# An antibody Fv against a bacterial pterin-4-alpha-carbinolamine dehydratase

The target is a putative pterin-4-alpha-carbinolamine dehydratase from bacteria: MSDLAQRECVPCKGGVPPLKGEKLEELARQLPDWEVVDEHHLRRKFRFGNFREALDFVNRVGELAEEQNHHPDICFGWGRVEITVFTHKIDGLTESDFIFAAKVDNL

The starting Fv has these heavy and light chains: VH: EVTLKESGPALVKPTQTLTLTCTFSGFSFNKYGERVGWIRQPPGKALEWLANIWYEDAKYYNPSLKNRLTISKDTSKNQVVLTMTNMDPVDTATYYCARDNGTGRDVWGQGTMVTVSS VL: DIQMTQSPSSLSASVGDRVTITCLASEDIDDDLAWYQQKPGKAPKLLIYAASRLESGVPSRFSGSGSGTDYTLTISSLQPEDFATYYCQQYYSHLLTFGGGTKVEIK

Computed backbone of the complex, before any changes:
């Protein structure tokens, strides 16, 4: 795992362009378990044995989101969780999205 | 780099209990969704999943073998242990341990051959 | 548990041939399917995960496709090093299962 998980998410100032191209790819190589979709968001699926385990994980991701002030979209059901993260203010990817994903990988 | 290594006896007599240890490095088995499990392969036959244990300590077993299998972990030693009771010559196989995190990108050990004969 | 039916059980092919191997799951597995290659005396090697994603270092002649219950591994132009046994494996359920294997032999 890269040292991304050691960094802190920072608020996005509007008016900056989303990460694309080579800059995006460099960060994406540090998160091999995450899918980059349309150079717009990060997505990862997690599997569990039952609903309770999935819910417990969702709660842990939620606490991380509050701690980092950086919030993903979370979809889950019986034994399944899907995390989607991007920066809404610029409708795209920032370094904080990659930092958040790295921290989720370390839960 | 994630690595796993299987250890245990190469020869077991019928009716004895087999104990296999998976010693791993490159991960601490302390993250949600992490699983370590066991797979076997009799000579010339298909792969057969046996059991896994999750970081959260959930344990799952192949239904056809569940009465014979026990899996446990010792994270302080970076180990997962499989116990299989009442061994029979048909249980002769290569036994693998593997780590996965639900993404399908598993890492396997090299395997250890276990022969069951008198 | 989820049964994985793999076909054919064996096939003979020549270098350069297009090879197709199928795997049928007894229920929808939501693309949680891996393909492995195994050579004699060696541990299985991951080729494809998430039904269609190529593992790092695997040649581009390998591809995976399908969804739901029906999945396919394709080798677009068979090479001498591709003669091996191939397995599919679902990881949708907490009870993991493998297909029966497909032995690819030189004609």
């Amino acid at each position: 795992m890269s040292d991304l998980a050691q960094r802190e998410c920072v608020p996005c100032k509007g008016g900056v362009p989303p990460l694309k191209g080579e800059k995006l790819e460099e960060l994406a190589r540090q998160l091999p378990d995450w899918e980059v979709v349309d150079e717009h968001h990060l997505r990862r699926k997690f599997r569990f044995g039952n609903f309770r385990e999935a819910l417990d994980f969702v709660n842990r991701v939620g606490e991380l989101a509050e701690e980092q002030n950086h919030h993903p979209d979370i979809c889950f059901g019986w034994g399944r969780v899907e995390i989607t993260v991007f920066t809404h203010k610029i409708d795209g990817l920032t370094e904080s999205d990659f930092i958040f994903a790295a921290k989720v990988d370390n839960l | 780099e994630v690595t796993l290594k299987e250890s245990g006896p190469a020869l077991v007599k019928p009716t004895q209990t087999l104990t296999l240890t998976c010693t791993f490095s490159g991960f601490s088995f302390n993250k949600y969704g992490e699983r370590v499990g066991w797979i076997r392969q009799p000579p010339g036959k298909a792969l057969e999943w046996l059991a896994n244990i999750w970081y959260e300590d959930a344990k799952y077993y192949n239904p056809s073998l569940k009465n014979r299998l026990t899996i446990s972990k010792d994270t302080s030693k970076n180990q997962v242990v499989l116990t299989m009771t009442n061994m029979d010559p048909v249980d002769t196989a290569t036994y693998y341990c593997a780590r996965d995190n639900g993404t399908g990108r598993d890492v396997w050990g090299q395997g250890t051959m276990v022969t069951v004969s008198s | 548990d989820i049964q994985m039916t793999q076909s054919p059980s064996s096939l003979s092919a020549s270098v350069g041939d297009r090879v197709t191997i199928t795997c049928l799951a007894s229920e929808d597995i939501d693309d949680d399917l891996a393909w492995y290659q195994q050579k004699p005396g060696k541990a299985p090697k991951l080729l494809i995960y998430a039904a269609s994603r190529l593992e790092s270092g695997v040649p581009s002649r390998f591809s995976g496709s399908g969804s739901g219950t029906d999945y396919t591994l394709t080798i677009s132009s068979l090479q001498p090093e591709d003669f091996a046994t191939y397995y599919c494996q679902q990881y949708y359920s907490h009870l993991l299962t493998f297909g029966g294997g497909t032995k690819v032999e030189i004609k």

The site spans a loop at Pro32 to Trp34, a strand from Arg44 to Arg47, the following loop at Phe48 to Asn50, and a helix bearing Glu53, Phe57 and Arg60. Trp78, Arg80 and the C-terminal Leu107 also belong to it.

Antibody residues are always marked heavy or light, and unmarked residues are the target's. Numbering is sequential along each chain. All structures and effects on binding are computed, not measured.

## Mutant 1

Asparagine in place of heavy Gly33 (CDR-H1) comes with aspartate in place of heavy Asn101 (CDR-H3). The original residues only graze the target, the first at Arg47 and Phe48, the second at Asp33 and Arg44. This mutant is predicted to stick far worse than the start, which remains the current lead.

No reliable binding pose emerges. Crowding at the glycine site or repulsion from Asp33 could be responsible, but the two cannot be separated.

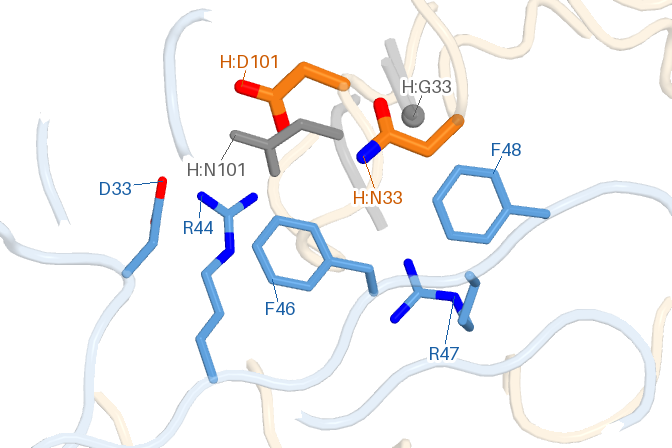
Asparagine in place of heavy Gly33 and aspartate in place of heavy Asn101, with old side chains gray, new ones orange, and target Asp33, Arg44, Arg47 and Phe48 blue. Each close-up shows one of several predicted models, with close polar atoms joined by dashes; the discussion ignores those that don't recur across predictions.

## Mutant 2

CDR-H3 takes serine in place of heavy Thr103, which rests against Asp33, and threonine in place of heavy Asp106, which has no lasting target contact. Predicted affinity increases, and this becomes the current lead.

The serine adds a hydrogen bond to Asp33, and heavy Arg105 now meets Pro32. Removing a negative charge from a loop facing Asp33 may also help, so neither substitution can take sole credit.

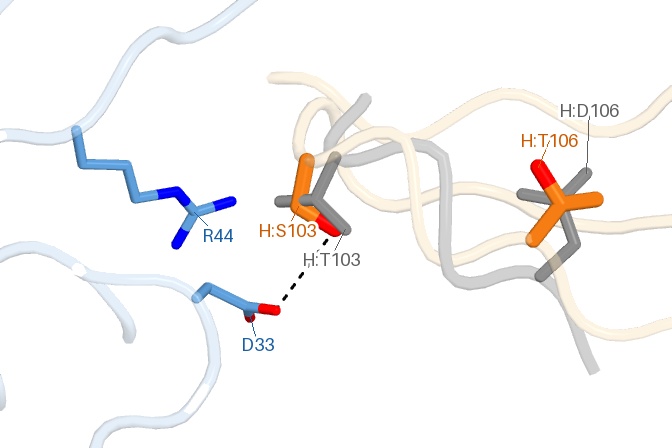
Serine in place of heavy Thr103 and threonine in place of heavy Asp106, with target Asp33 and Arg44.

## Mutant 3

Isoleucine goes in place of heavy Arg105, the CDR-H3 residue that lies against Pro32 and forms a salt bridge with Asp33. The substitution is computed to be strongly affinity-reducing and is dropped.

The complex can no longer be modelled with confidence. The likely cause is that isoleucine cannot pair with the Asp33 carboxylate.

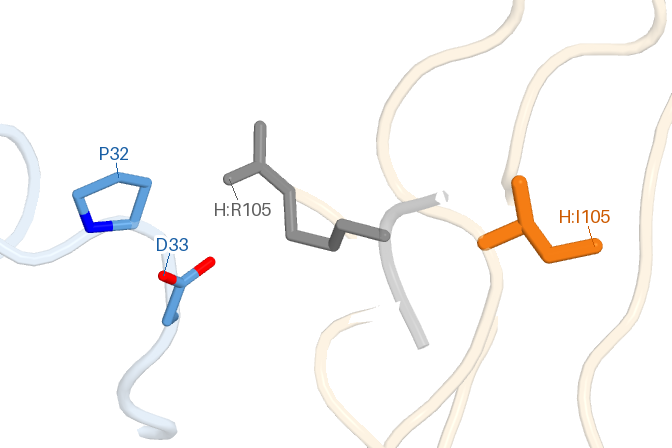
Isoleucine in place of heavy Arg105, with target Pro32 and Asp33.

## Mutant 4

Leucine goes in place of heavy Tyr32 in CDR-H1. The tyrosine contacts Phe48, Asp56, Phe57, Arg60 and Leu107, and shares a main-chain hydrogen bond with Leu107. The swap is expected to leave a weaker binder than the current lead, so tyrosine stays.

Leucine keeps Phe48, Phe57 and Arg60 and picks up Glu53, but loses Asp56 and Leu107. Heavy Lys31 also leaves Asn106, and heavy Tyr55 loses its hydrogen bond to Glu53. A flat ring probably spans this patch better than a branched side chain.

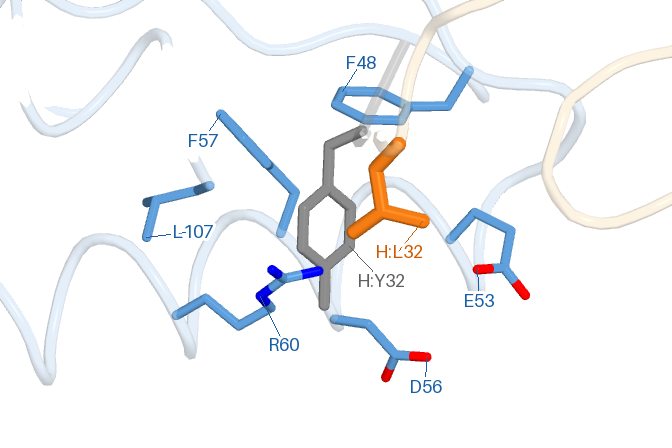
Leucine in place of heavy Tyr32, with target Phe48, Phe57, Arg60 and Leu107.

## Mutant 5

CDR-H2 takes glutamine in place of heavy Glu56, which hydrogen-bonds to the Gly49 backbone and sits against the like-charged Glu53. The mutant is predicted to stick better than the current lead and replaces it.

Glutamine contacts Phe48 and Glu53 and hydrogen-bonds to the Glu53 backbone. Glu53 also gains a backbone hydrogen bond with heavy Ala58 while losing its bond to heavy Tyr55. The amide presumably relieves repulsion without sacrificing reach.

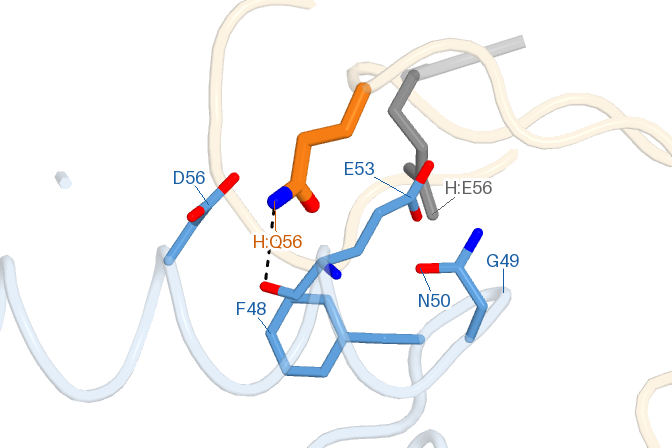
Glutamine in place of heavy Glu56, with target Phe48, Gly49 and Glu53.

## Mutant 6

Glutamate goes in place of light Asp32, which forms salt bridges from CDR-L1 to Lys45 and Arg47. Predicted affinity stays about the same, and the current lead stands.

The longer acid pairs with Arg47 and Arg80 instead. Light Tyr92 engages Arg80, while light Asp30 loses its backbone hydrogen bond with Lys45. This looks like an even trade within a basic patch.

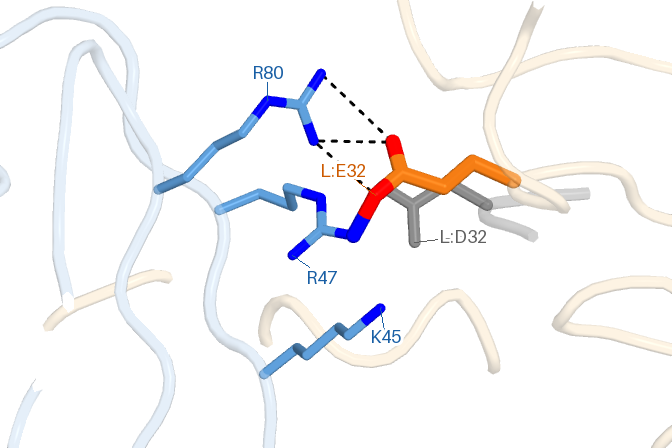
Glutamate in place of light Asp32, with target Lys45, Arg47 and Arg80.

## Mutant 7

Methionine goes in place of heavy Trp54 in CDR-H2, which covers Phe48 and Gly49 and hydrogen-bonds to the Arg47 backbone. The substitution is computed to be roughly affinity-neutral and is not kept.

Methionine retains only Phe48, and heavy Ala58 loses Gly49 and Glu53, although light Tyr92 gains Arg80. Hydrophobic cover for Phe48 may be the main requirement here.

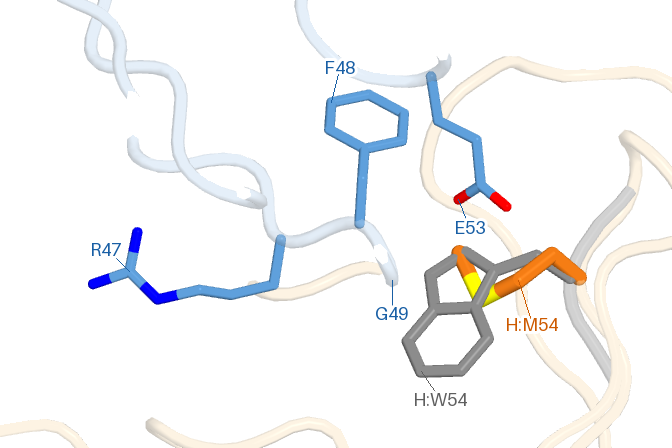
Methionine in place of heavy Trp54, with target Arg47, Phe48 and Gly49.

## Mutant 8

Histidine goes in place of heavy Tyr60, a CDR-H2 residue that lies on Gly49 and hydrogen-bonds to its backbone. The swap is expected to give a stronger binder, which becomes the current lead.

Histidine makes the same contacts. Light Tyr92 settles against Arg80, but it does so in mutants 6 and 7 too, so the contacts do not explain the gain.

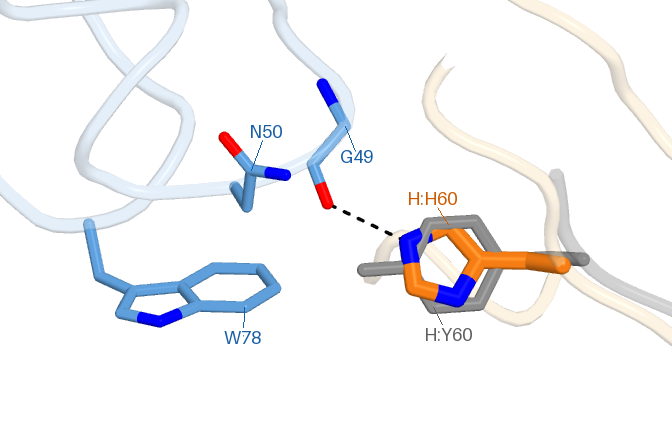
Histidine in place of heavy Tyr60, with target Gly49, Asn50 and Trp78.

## Mutant 9

Threonine returns in place of heavy Ser103, which touches and hydrogen-bonds to Asp33. This mutant is predicted to stick about as well as the current lead, so serine stays.

Threonine touches Asp33 without the hydrogen bond, and light Tyr49 and light Arg53 lose bonds to the Pro32 and Trp34 backbones, respectively. The serine's bond seems dispensable, hinting that replacing heavy Asp106 contributes to the gain in mutant 2.

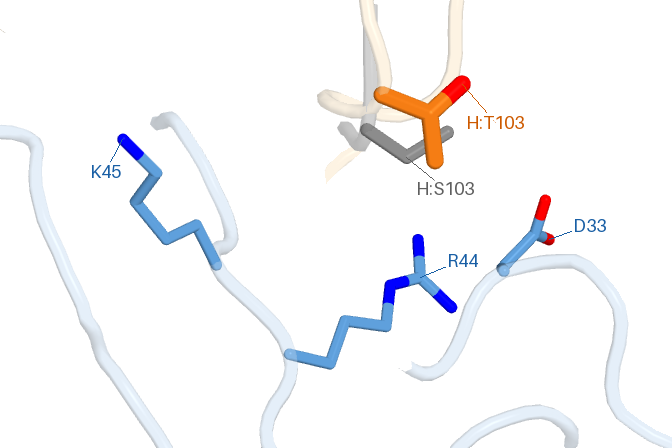
Threonine in place of heavy Ser103, with target Asp33, Arg44 and Lys45.

## Mutant 10

CDR-L1 takes valine in place of light Leu33, which makes no persistent contact with the target. Computed affinity hardly moves, and leucine is retained.

Valine also stays off the interface, which probably explains the tolerance.

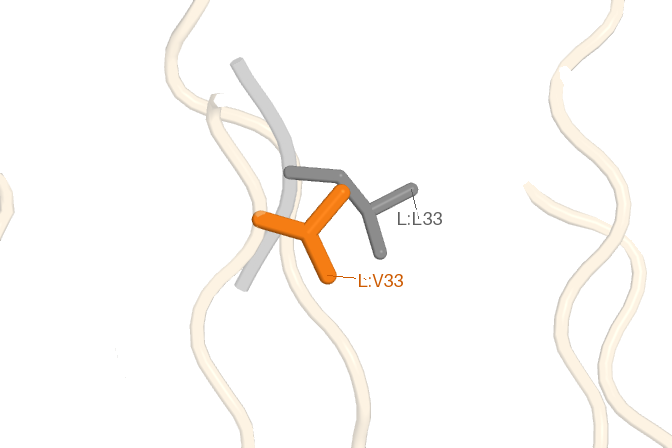
Valine in place of light Leu33, with no target residue near enough to show.

## Mutant 11

Alanine in place of heavy Tyr32 is paired with phenylalanine in place of light His94 (CDR-L3). The tyrosine spans the patch around Phe57, and the histidine leans on Trp78. The pair is modelled as affinity-reducing and is set aside.

Alanine keeps Phe48, Phe57 and the main-chain bond to Leu107 but misses Asp56 and Arg60, and phenylalanine only brushes Trp78. Heavy Lys31 and heavy Gln56 lose contacts too. A cost for removing the tyrosine ring would fit mutant 4, though either substitution may contribute.

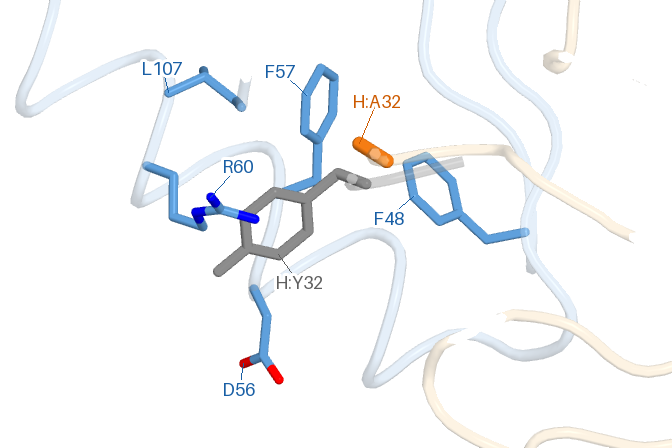
Alanine in place of heavy Tyr32, with target Phe48, Phe57, Arg60 and Leu107.

## Mutant 12

Aspartate goes in place of heavy Gln56, which contacts Phe48 and Glu53 and bonds to the latter's backbone. The swap is predicted to leave a weaker binder, so glutamine stays.

Aspartate hydrogen-bonds to Asn50 but puts negative charge back beside Glu53. Heavy Tyr55 gains contacts, while heavy Ala58, light Tyr49 and light Arg53 lose hydrogen bonds. Both acids fare worse than the amide here, which points to repulsion.

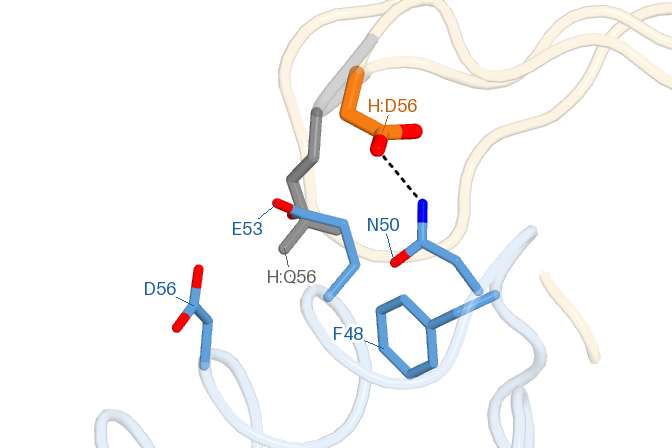
Aspartate in place of heavy Gln56, with target Phe48, Asn50 and Glu53.

## Mutant 13

Phenylalanine goes in place of both heavy Tyr32, on the Phe57 patch, and light Tyr92, which rests on Arg80 from CDR-L3. The mutant is expected to stick about as well as the current lead, and neither substitution is kept.

Heavy Phe32 reproduces all the tyrosine's contacts, suggesting that the ring matters more than the hydroxyl. Light Phe92 only skims Arg47 and Arg80.

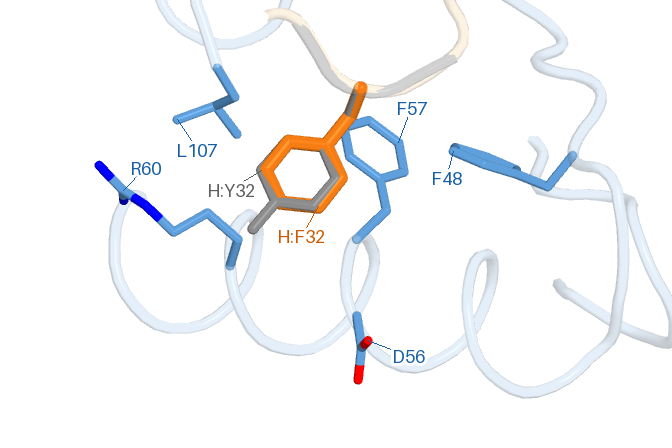
Phenylalanine in place of heavy Tyr32, with target Phe48, Phe57, Arg60 and Leu107.

## Mutant 14

Histidine goes in place of light Tyr92, the ring against Arg80. Predicted affinity is essentially unchanged, and the current lead stands.

Histidine makes only glancing contact with Arg47 and Arg80. As with phenylalanine, loosening this contact appears to cost little.

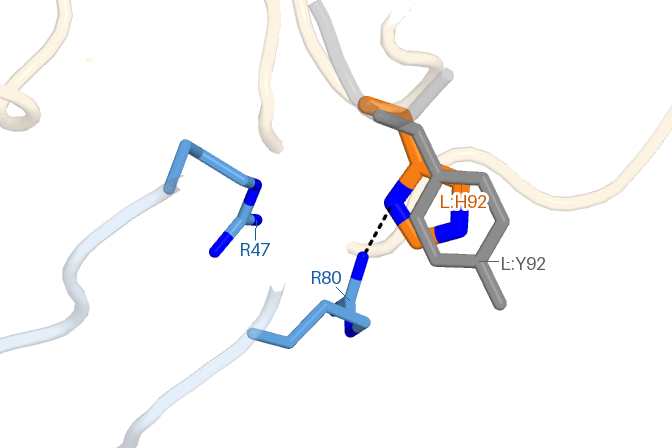
Histidine in place of light Tyr92, with target Arg47 and Arg80.

## Mutant 15

Valine in place of heavy Tyr32, on the Phe57 patch, comes with phenylalanine in place of heavy Gly102 in CDR-H3, which grazes the strand from Arg44 to Arg47. The combination is computed to be strongly affinity-reducing and is dropped.

Valine loses Asp56 and Arg60, and phenylalanine lies against Arg47. Heavy Gln56 and heavy His60 lose their hydrogen bonds, though light His94 gains one to the Phe48 backbone. New bulk against the strand may compound the loss of the tyrosine ring, but neither substitution is tested alone.

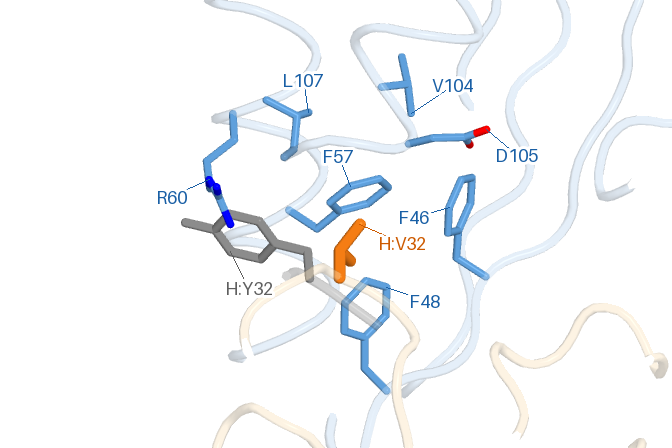
Valine in place of heavy Tyr32, with target Phe48, Phe57, Arg60 and Leu107.

## Mutant 16

Asparagine goes in place of heavy Trp54, which covers Phe48 and Gly49, and valine in place of light Asp32, the partner of Lys45 and Arg47. The swaps are predicted to leave a far weaker binder and are not kept.

Asparagine leaves Phe48 and hydrogen-bonds to Glu53, which loses its bonds with heavy Gln56 and heavy Ala58. Valine touches Arg47 but cannot form salt bridges. Unlike the tolerated methionine and glutamate, these substitutions remove hydrophobic cover and charge pairing, and either loss could dominate.

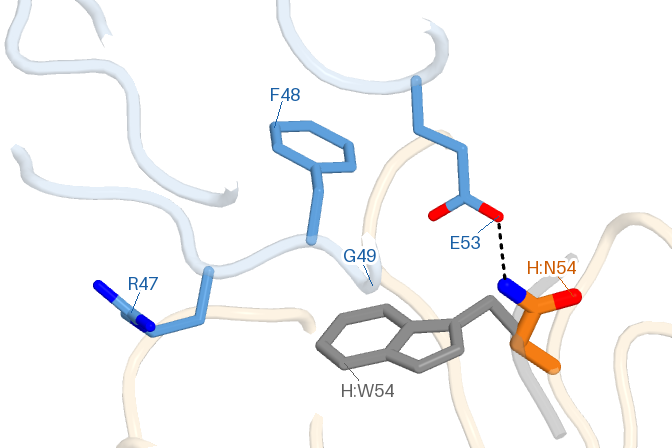
Asparagine in place of heavy Trp54, with target Arg47, Phe48, Gly49 and Glu53.

## What the target wants

The best design is mutant 8, predicted to bind far better than the start, with a confidently modelled interface. It carries glutamine in place of heavy Glu56, histidine in place of heavy Tyr60, serine in place of heavy Thr103 and threonine in place of heavy Asp106.

Its sequence is: VH: EVTLKESGPALVKPTQTLTLTCTFSGFSFNKYGERVGWIRQPPGKALEWLANIWYQDAKHYNPSLKNRLTISKDTSKNQVVLTMTNMDPVDTATYYCARDNGSGRTVWGQGTMVTVSS VL: DIQMTQSPSSLSASVGDRVTITCLASEDIDDDLAWYQQKPGKAPKLLIYAASRLESGVPSRFSGSGSGTDYTLTISSLQPEDFATYYCQQYYSHLLTFGGGTKVEIK

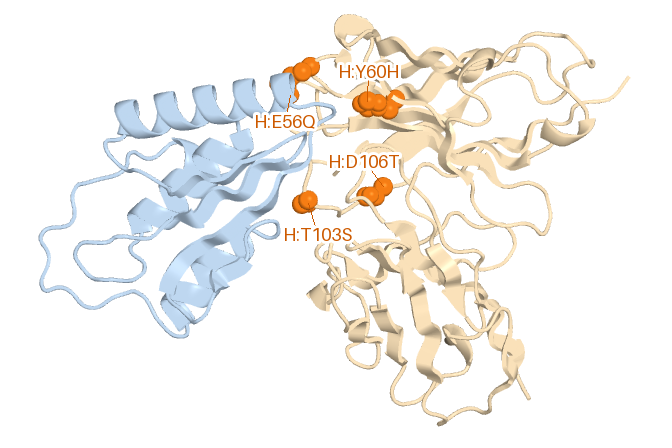
The final complex, with the target pale blue, the binder pale orange and side chains that differ from the start as orange spheres.

The predictions favor a hydrophobic center flanked by matched charges. Heavy position 32 wants an aromatic ring across Phe48, Phe57 and Arg60, and heavy 54 a large hydrophobic side chain on Phe48. Asp33 is best met by heavy Arg105, while the basic patch around Lys45 and Arg47 pairs with acids at light 30 and 32. Beside Glu53, heavy 56 prefers neutral glutamine, and against Gly49, heavy 60 prefers histidine to tyrosine. Heavy 103, light 33 and light 92 tolerate conservative substitutions.

The predictions argue against an acid at heavy 56, an aliphatic residue at heavy 32 and the loss of heavy Arg105. On the weaker evidence of paired substitutions, they also discourage enlarging heavy Gly33 or heavy Gly102, placing acids at heavy 101 or 106, and making heavy 54 small and polar while neutralizing light 32.